Side-chain changes in a minibinder against a Solirubrobacter anti-sigma regulatory factor

Target, an anti-sigma regulatory factor (Ser/Thr protein kinase) from Solirubrobacter: MFYSQSFPKSPAASAGARQLMERLDAELPESTLDDARLLVSELVANAVEHVPGDGAVEVRVDLADGRLRIEVTNDGPGFTYVPRAGNARDERGWGLHFTGLVANRWGIEENPTVVWFELDRP

Starting design, a helical minibinder of 92 residues: SETEAEQLIRAFSERYNVPPKEVENNVRVAKKVIRRQGGGKPAEQNALELFLYLLRRRLIKLGLSKDLRDMIEDVKKVPDELVSPLFREFLQ

Folding the sequences together gives this model.
């Protein structure tokens, strides 16, 4: 299963991204869906609040072989994200730090900036 | 008796005037982090910070802005019997 949607950078984008997870209702346990809803909502909110530009945030969903992969792509100007180390106060740092705590795997790609996470089916 | 999770949900729901269900999901995620990291004080600190971060995001959606550091100080003001001893250690 593979699908995607783009959201304008607005306060509503994270709610829209969370609703995009509902297409997985019949495919995944509720606890996995709750984790996906949480993480995608936070990553999109971070992109809207802290990444400059007038572009869109694209959310791509790939469910295959018991693995859910979610990619959040920002088509505005890129930025270098530094994961939380020590006493960082940047909200973007906290969001990605916590993505690493909840997800099975995560990463950041560049050109364009893509933040992704993966959840394994229990 | 009421579990630590139930006490935490009530304390933060009342402290920040948010529905208990929203706090409950944050507790569930925090517990998942503790379990995945094998427990202990570092895992509990990560779970507390995650819990407060998620709660702060809810407050922002309600039009309220609060610094995460300030929220940690707010936890220290909650009566001891209402805060998990594990979370309390990380606030000192």
């Amino acid at each position: 299963m593979f699908y995607s949607q783009s959201f304008p950078k607005s306060p509503a984008a994270s709610a829209g991204a969370r609703q995009l997870m509902e297409r997985l209702d019949a495919e995944l346990p509720e606890s996995t869906l709750d984790d996906a809803r949480l993480l995608v909502s936070e990553l999109v909110a971070n992109a809207v609040e802290h990444v400059p530009g007038d572009g869109a945030v694209e959310v791509r969903v790939d469910l295959a072989d018991g693995r859910l992969r979610i990619e959040v792509t920002n088509d505005g100007p890129g930025f270098t994200y530094v994961p939380r180390a020590g006493n960082a106060r940047d909200e973007r740092g906290w969001g990605l730090h916590f993505t690493g705590l909840v997800a099975n795997r995560w990463g950041i790609e560049e050109n364009p900036t893509v933040v992704w996470f993966e959840l394994d089916r229990p | 008796s009421e579990t630590e999770a139930e006490q935490l949900i009530r304390a933060f729901s009342e402290r920040y005037n948010v529905p208990p269900k929203e706090v409950e999901n944050n507790v569930r995620v925090a517990k998942k982090v503790i379990r995945r990291q094998g427990g202990g004080k570092p895992a509990e600190q990560n779970a507390l910070e995650l819990f407060l971060y998620l709660l702060r995001r809810r407050l922002i959606k309600l039009g309220l802005s609060k610094d995460l550091r300030d929220m940690i100080e707010d936890v220290k003001k909650v009566p001891d019997e209402l805060v998990s001893p594990l979370f309390r250690e990380f606030l000192q």

The site is largely helical. Target L38, W94, F98 and L101 offer a hydrophobic surface, bordered by the target's acidic D35, E42, E49 and E91. The starting binder covers it mainly with helices 2 and 3, placing V29, V33, L50, Y53 and L54 on the hydrophobic side chains and pairing K32, R56 and R57 with the acids. All structures and binding outcomes described here are computed predictions, not measurements.

The mutant S65T ranks about level with the starting design, which remains the current lead. Binder S65, in helix 4, has no consistent contact with the target. Threonine keeps the hydroxyl and adds a methyl group, but the mutant cannot be placed reliably on the target.

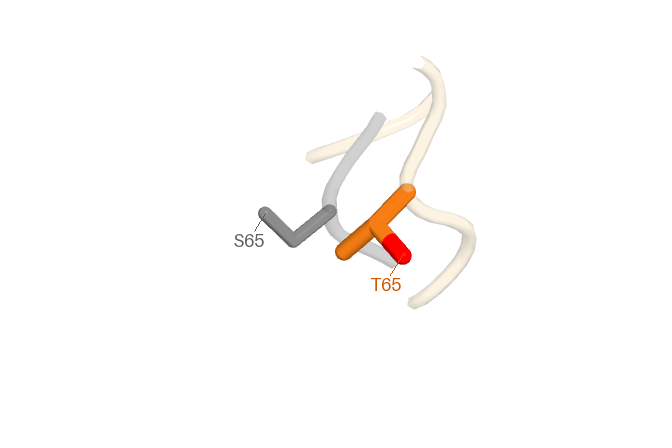
S65T has no target residue near enough to draw; close-ups show the old side chain in gray, the new one in orange and target residues in blue. Here and below, any dashes link polar atoms that lie close in one sampled model; the text goes by what most predictions agree on, which may be fewer bonds.

With N46A, computed binding goes down. Binder N46, in helix 3, rests against target L101, and alanine removes its amide. The modelled arrangement of the mutant is uncertain, so the decline cannot be traced to a particular contact.

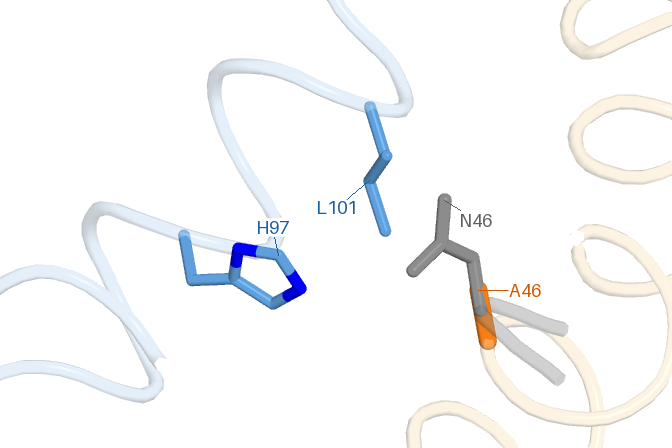
N46A is shown with target H97 and L101.

R28M+L50Q+R69T is inferior by the score. In the current lead, binder R28 grazes target S31 and D34, L50 lies against target F98, and R69 sits near the like charge of target R89. Putting a polar glutamine beside a phenyl ring may cost more than relieving that repulsion gains, but the changes come together and yield no dependable geometry.

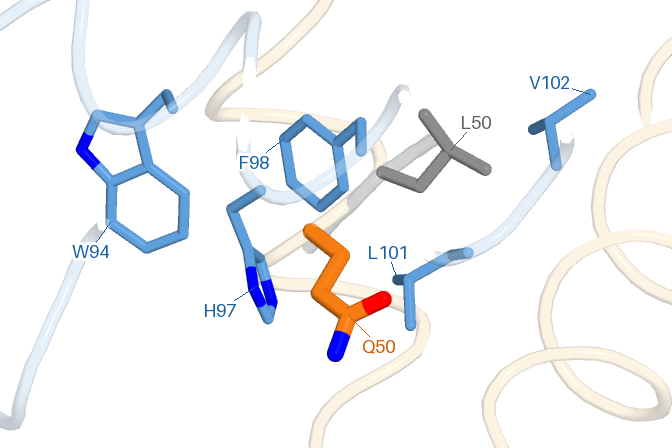
L50Q, overlaid on the earlier design's pose, appears with target W94, H97, F98, L101 and V102.

V23M+N26S+N46A ranks far better and becomes the current lead, with all three changes carried forward. Binder positions 23 and 26, in helix 2, have no persistent target contact before or after, while A46 only brushes target F98 and L101. Elsewhere, binder V29 gains packing against target V102, L86 reaches target A88, and R57 hydrogen-bonds to target N46. Binder E49 and L68 leave target W94, and R69 no longer crowds target R89. Since N46A alone ranks worse, the gain presumably needs one or both helix 2 changes, perhaps through an effect on how the helices sit.

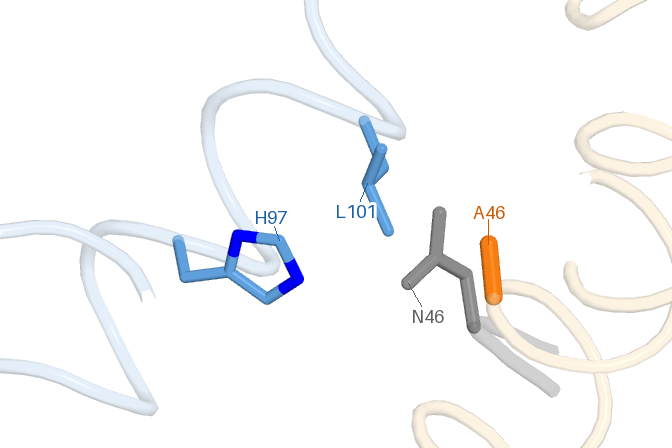
N46A, within the triple mutant, is drawn beside target H97 and L101.

Adding K66E is predicted to boost binding, and this mutant takes over as the current lead. Neither lysine nor glutamate at this helix 4 position engages the target steadily. However, binder R28 gains a hydrogen bond to the backbone of target S31, Q37 meets target L101, and Y53 meets target E91, while V29 loosens from target V102. The charge reversal seems to act indirectly, and the contacts do not reveal how.

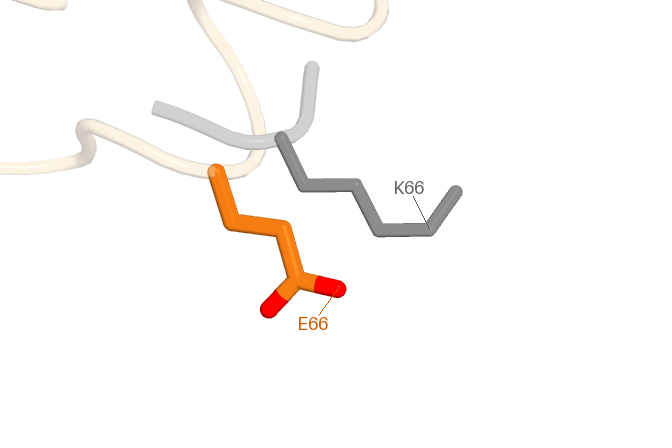
K66E is shown with no target residue close enough to include.

F87M is predicted to destabilize the complex. Binder F87, in helix 5, lies against target W94 and F98, and methionine keeps both partners. Binder V29 gains packing on target L38 and V102, but R28 loses its bond to target S31, Q37 leaves target L101, and Y53 leaves target G95. A rigid ring may fit this aromatic surface better than a flexible thioether.

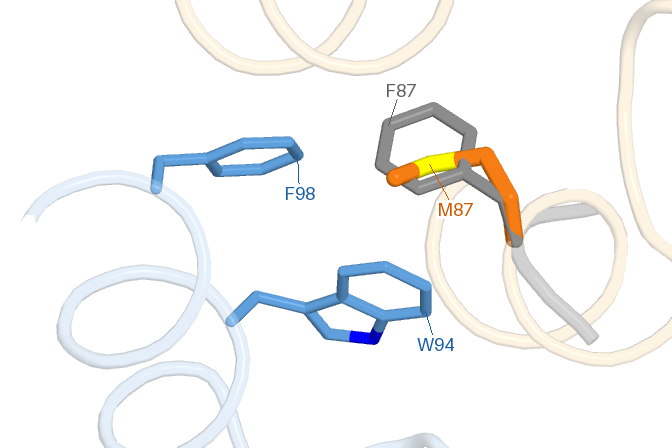
F87M is shown beside target W94 and F98.

For V33F+Y53L+F87Y, computed binding drops steeply. In the current lead, binder Y53 hydrogen-bonds to target E42 and N46 while packing against target E42, E91, W94, G95 and F98. Leucine has neither the hydroxyl nor the ring for this double role. The other changes add bulk beside target L101 and a hydroxyl beside target W94 and F98. Losing Y53 is a plausible cause, but it is not isolated, and no trustworthy placement emerges for the mutant.

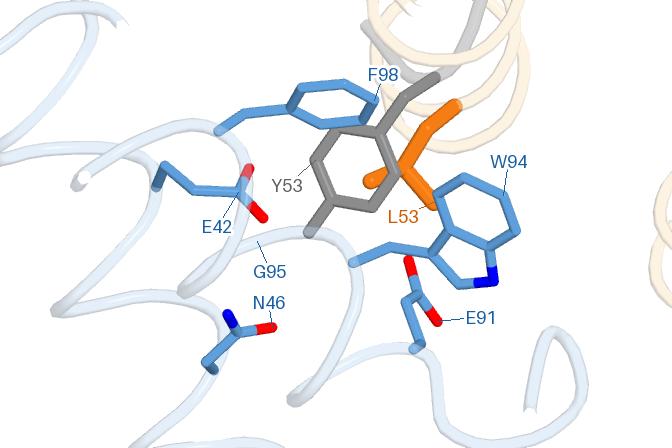
Y53L appears among target E42, N46, E91, W94, G95 and F98.

The single change N25H ranks worse. Binder N25, in helix 2, leans on target D34; histidine keeps that contact and adds a hydrogen bond to target D35. Neighboring binder R28, however, switches its salt bridge from target D35 to D34 and loses its packing and backbone bond with target S31. Histidine may therefore displace the arginine from a more useful arrangement.

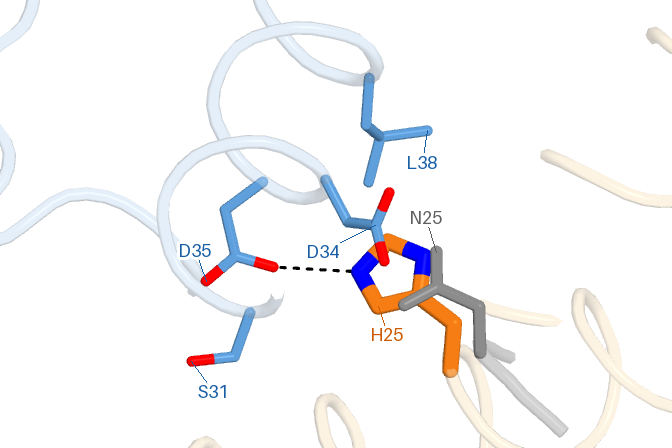
N25H is drawn with target S31, D34, D35 and L38.

R36K+E49Q+R57D is predicted to diminish binding greatly. Binder R57 forms salt bridges with target E42, E49 and E91 and a hydrogen bond to target N46, all of which aspartate loses. Binder R36 bonds to the backbone of target L101, V102 and A103, whereas lysine reaches that of target G100 and A103. Binder Q49 stays on target F98. The binder also shifts, and its R56 loses the salt bridge to target E91. A negative charge facing an acidic cluster is the likeliest cause, although R57D is not tested alone.

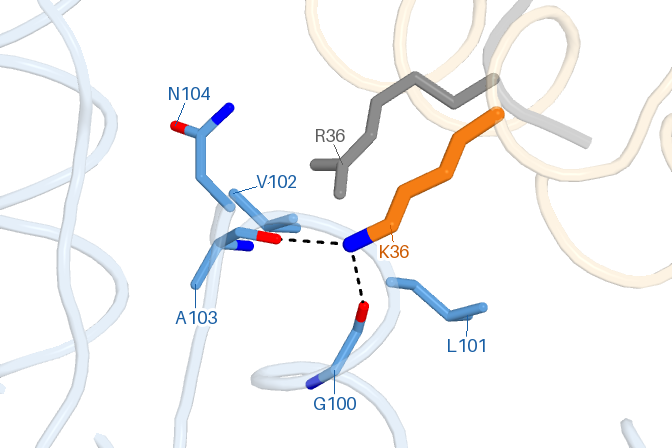
R36K is shown along target G100, L101, V102, A103 and N104.

By the score, K21R+R36N+E49T is inferior to the current lead. Binder K21 hardly reaches target E30, while arginine bridges to target E30 and D34 but also approaches the positive target R37. Binder T49 keeps target F98 and adds W94. The short N36 gives up arginine's backbone bonds, and binder Y53 and F87 lose some packing. The new salt bridges apparently do not make up for these losses.

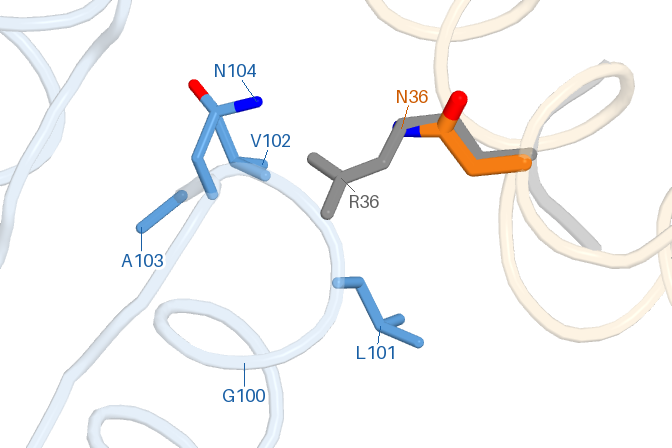
R36N is drawn beside target residues G100 through N104.

Q92R leaves computed binding essentially unchanged and is not retained. Glutamine and arginine alike only skim target R89 from the binder's C-terminus, which suggests that this side chain contributes little.

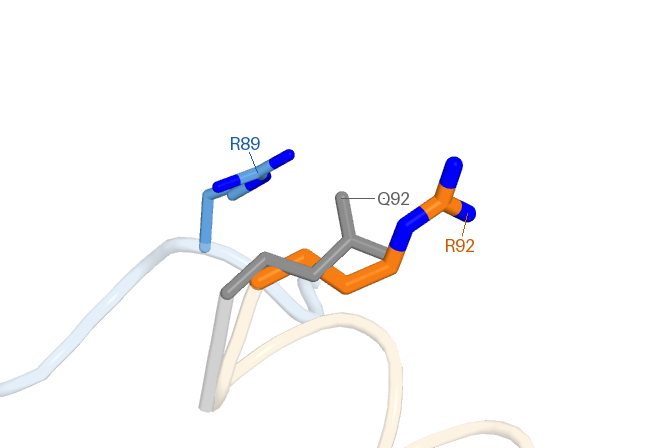
Q92R appears with target R89.

N25R+Q45N+E89V ranks far worse. Binder position 25 still lies against target D34, position 45 still grazes target R84, and V89 adds target R89 to the existing contact with target A88. Binder A46 settles onto target L101, but R28, K32 and R36 lose hydrogen bonds to the backbone of target S31, V102 and L101, respectively. Helix 2 may be seated less well, as contacts at the changed positions do not explain so large a fall.

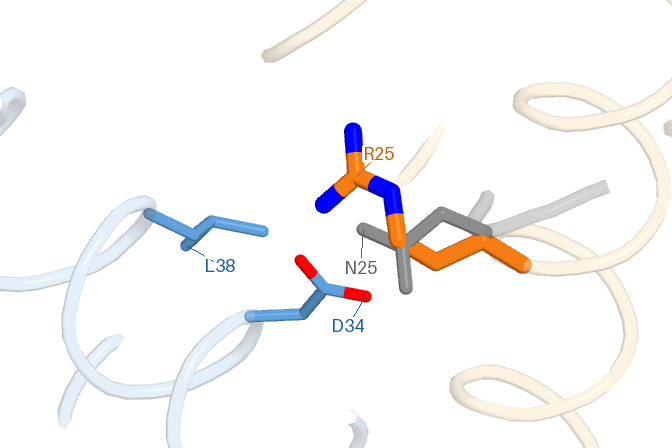
N25R is shown with target D34 and L38.

V29E+L86I+E89N is predicted to diminish binding. Binder V29 lightly touches target D35, L38 and V102; glutamate packs against L38 but brings its charge close to D35. Nearby, binder K32 gains hydrogen bonds to target S31 as R28 loses its hold there, and N25 leaves target D34. In helix 5, binder I86 keeps target W94, while both changed residues lose target A88. Repulsion from target D35 is a reasonable explanation, though the combination prevents a firm assignment.

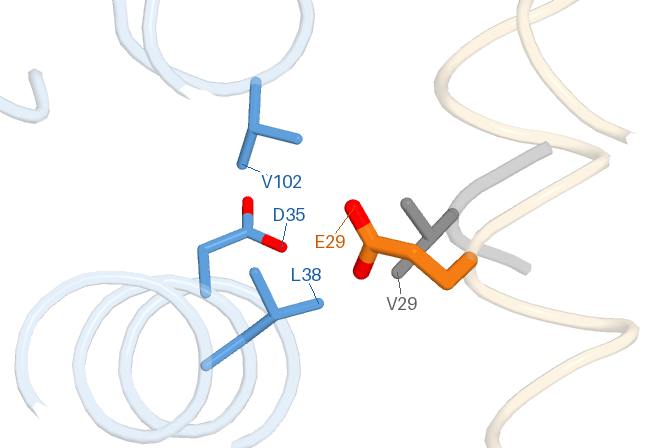
V29E is drawn among target D35, L38 and V102.

K32N+R36Q+L50Y is predicted to destabilize the complex severely. Binder Y50 extends leucine's contact with target F98 to L38 and V102, but N32 and Q36 both disengage. This removes the salt bridge from binder K32 to target D35 and the bonds from K32 and R36 to the target backbone around V102. Long, positive donors seem to matter more here than extra packing, although the larger tyrosine could itself be a burden.

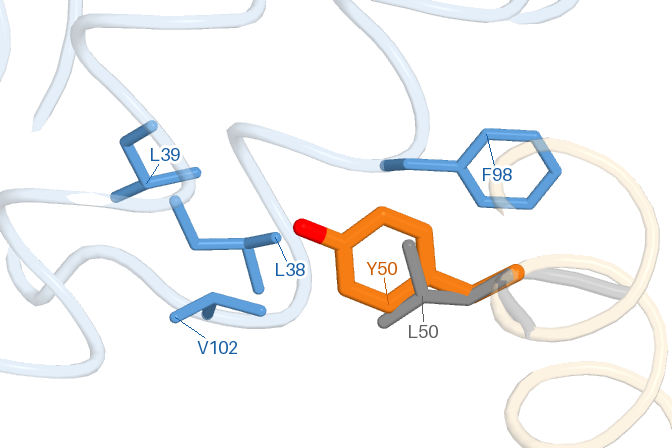
L50Y is shown with target L38, L39, F98 and V102.

Q45V+L62K+L86D ranks about the same, so the current lead stands. Binder position 45 loses its faint contact with target R84, and position 62 has no regular partner either way. Binder D86 keeps target W94 but loses A88, while Y53 gains a bond to the backbone of target E91 and F90 meets target D90. These positions appear tolerant, though opposing effects could cancel.

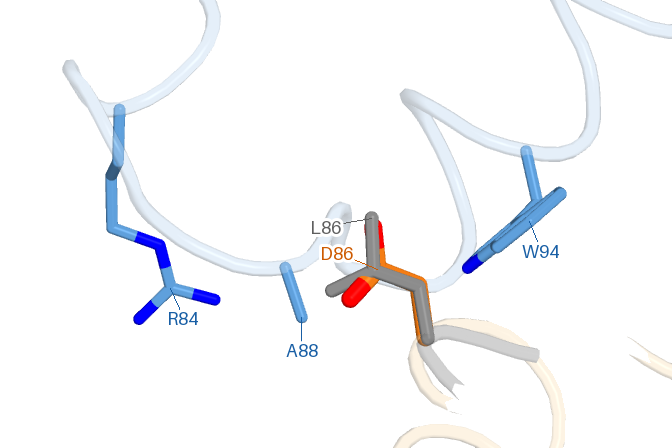
L86D appears beside target R84, A88 and W94.

Computed binding goes down with K32H+R36N+F90H. Binder H32 touches target S31 and hydrogen-bonds to D35, but lacks lysine's salt bridge and its bond to target V102. Binder N36 makes no lasting contact, and R28 moves from target S31 and D35 to D34. Binder H90 preserves packing on target E91 and W94 and adds a bond to the backbone of A88, so the cost more probably arises in helix 2.

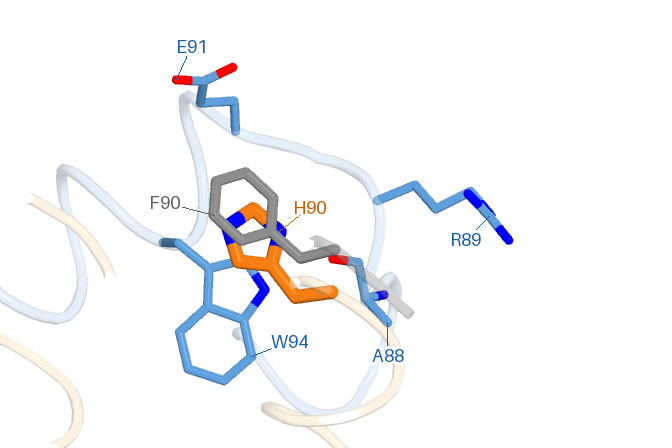
F90H is drawn with target A88, R89, E91 and W94.

The best design overall carries V23M+N26S+N46A+K66E. It ranks far better than the start, and its interface is predicted with confidence.

Its sequence is: SETEAEQLIRAFSERYNVPPKEMENSVRVAKKVIRRQGGGKPAEQAALELFLYLLRRRLIKLGLSEDLRDMIEDVKKVPDELVSPLFREFLQ

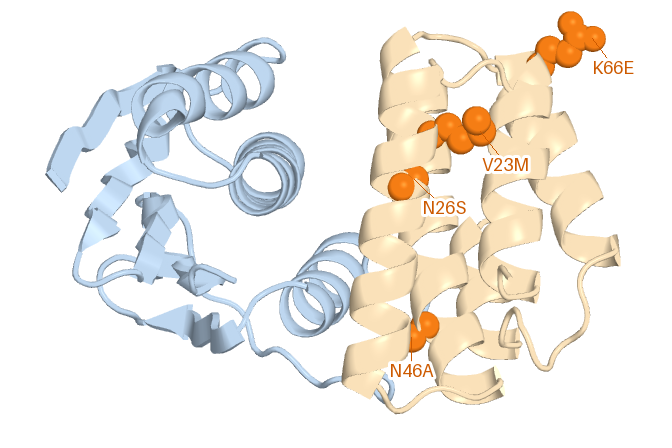
The whole final complex shows the target in pale blue, the binder in pale orange, and side chains that differ from the start as orange spheres.

Against this target, the predictions favor a hydrophobic center bordered by long, positive side chains. Binder V33, L50 and L54 cover target L101, F98 and L38, respectively, while F87 and F90 lie against target W94, with phenylalanine preferred to methionine at 87. Binder Y53 supplies both a ring for packing and a hydroxyl for target E42 and N46. Around them, binder R28 and K32 pair with target D35, R56 and R57 serve the acidic cluster around target E91, and R36 reaches the target backbone from L101 to A103. Much of this preference is inferred from combined changes.

The predictions disfavor shortening binder K32 or R36, placing acids at binder positions 29 or 57, and enlarging N25, even when new contacts appear. They favor keeping the main contact residues intact and varying positions with little direct contact, as with binder M23, S26, A46 and E66, judged in combination as well as singly.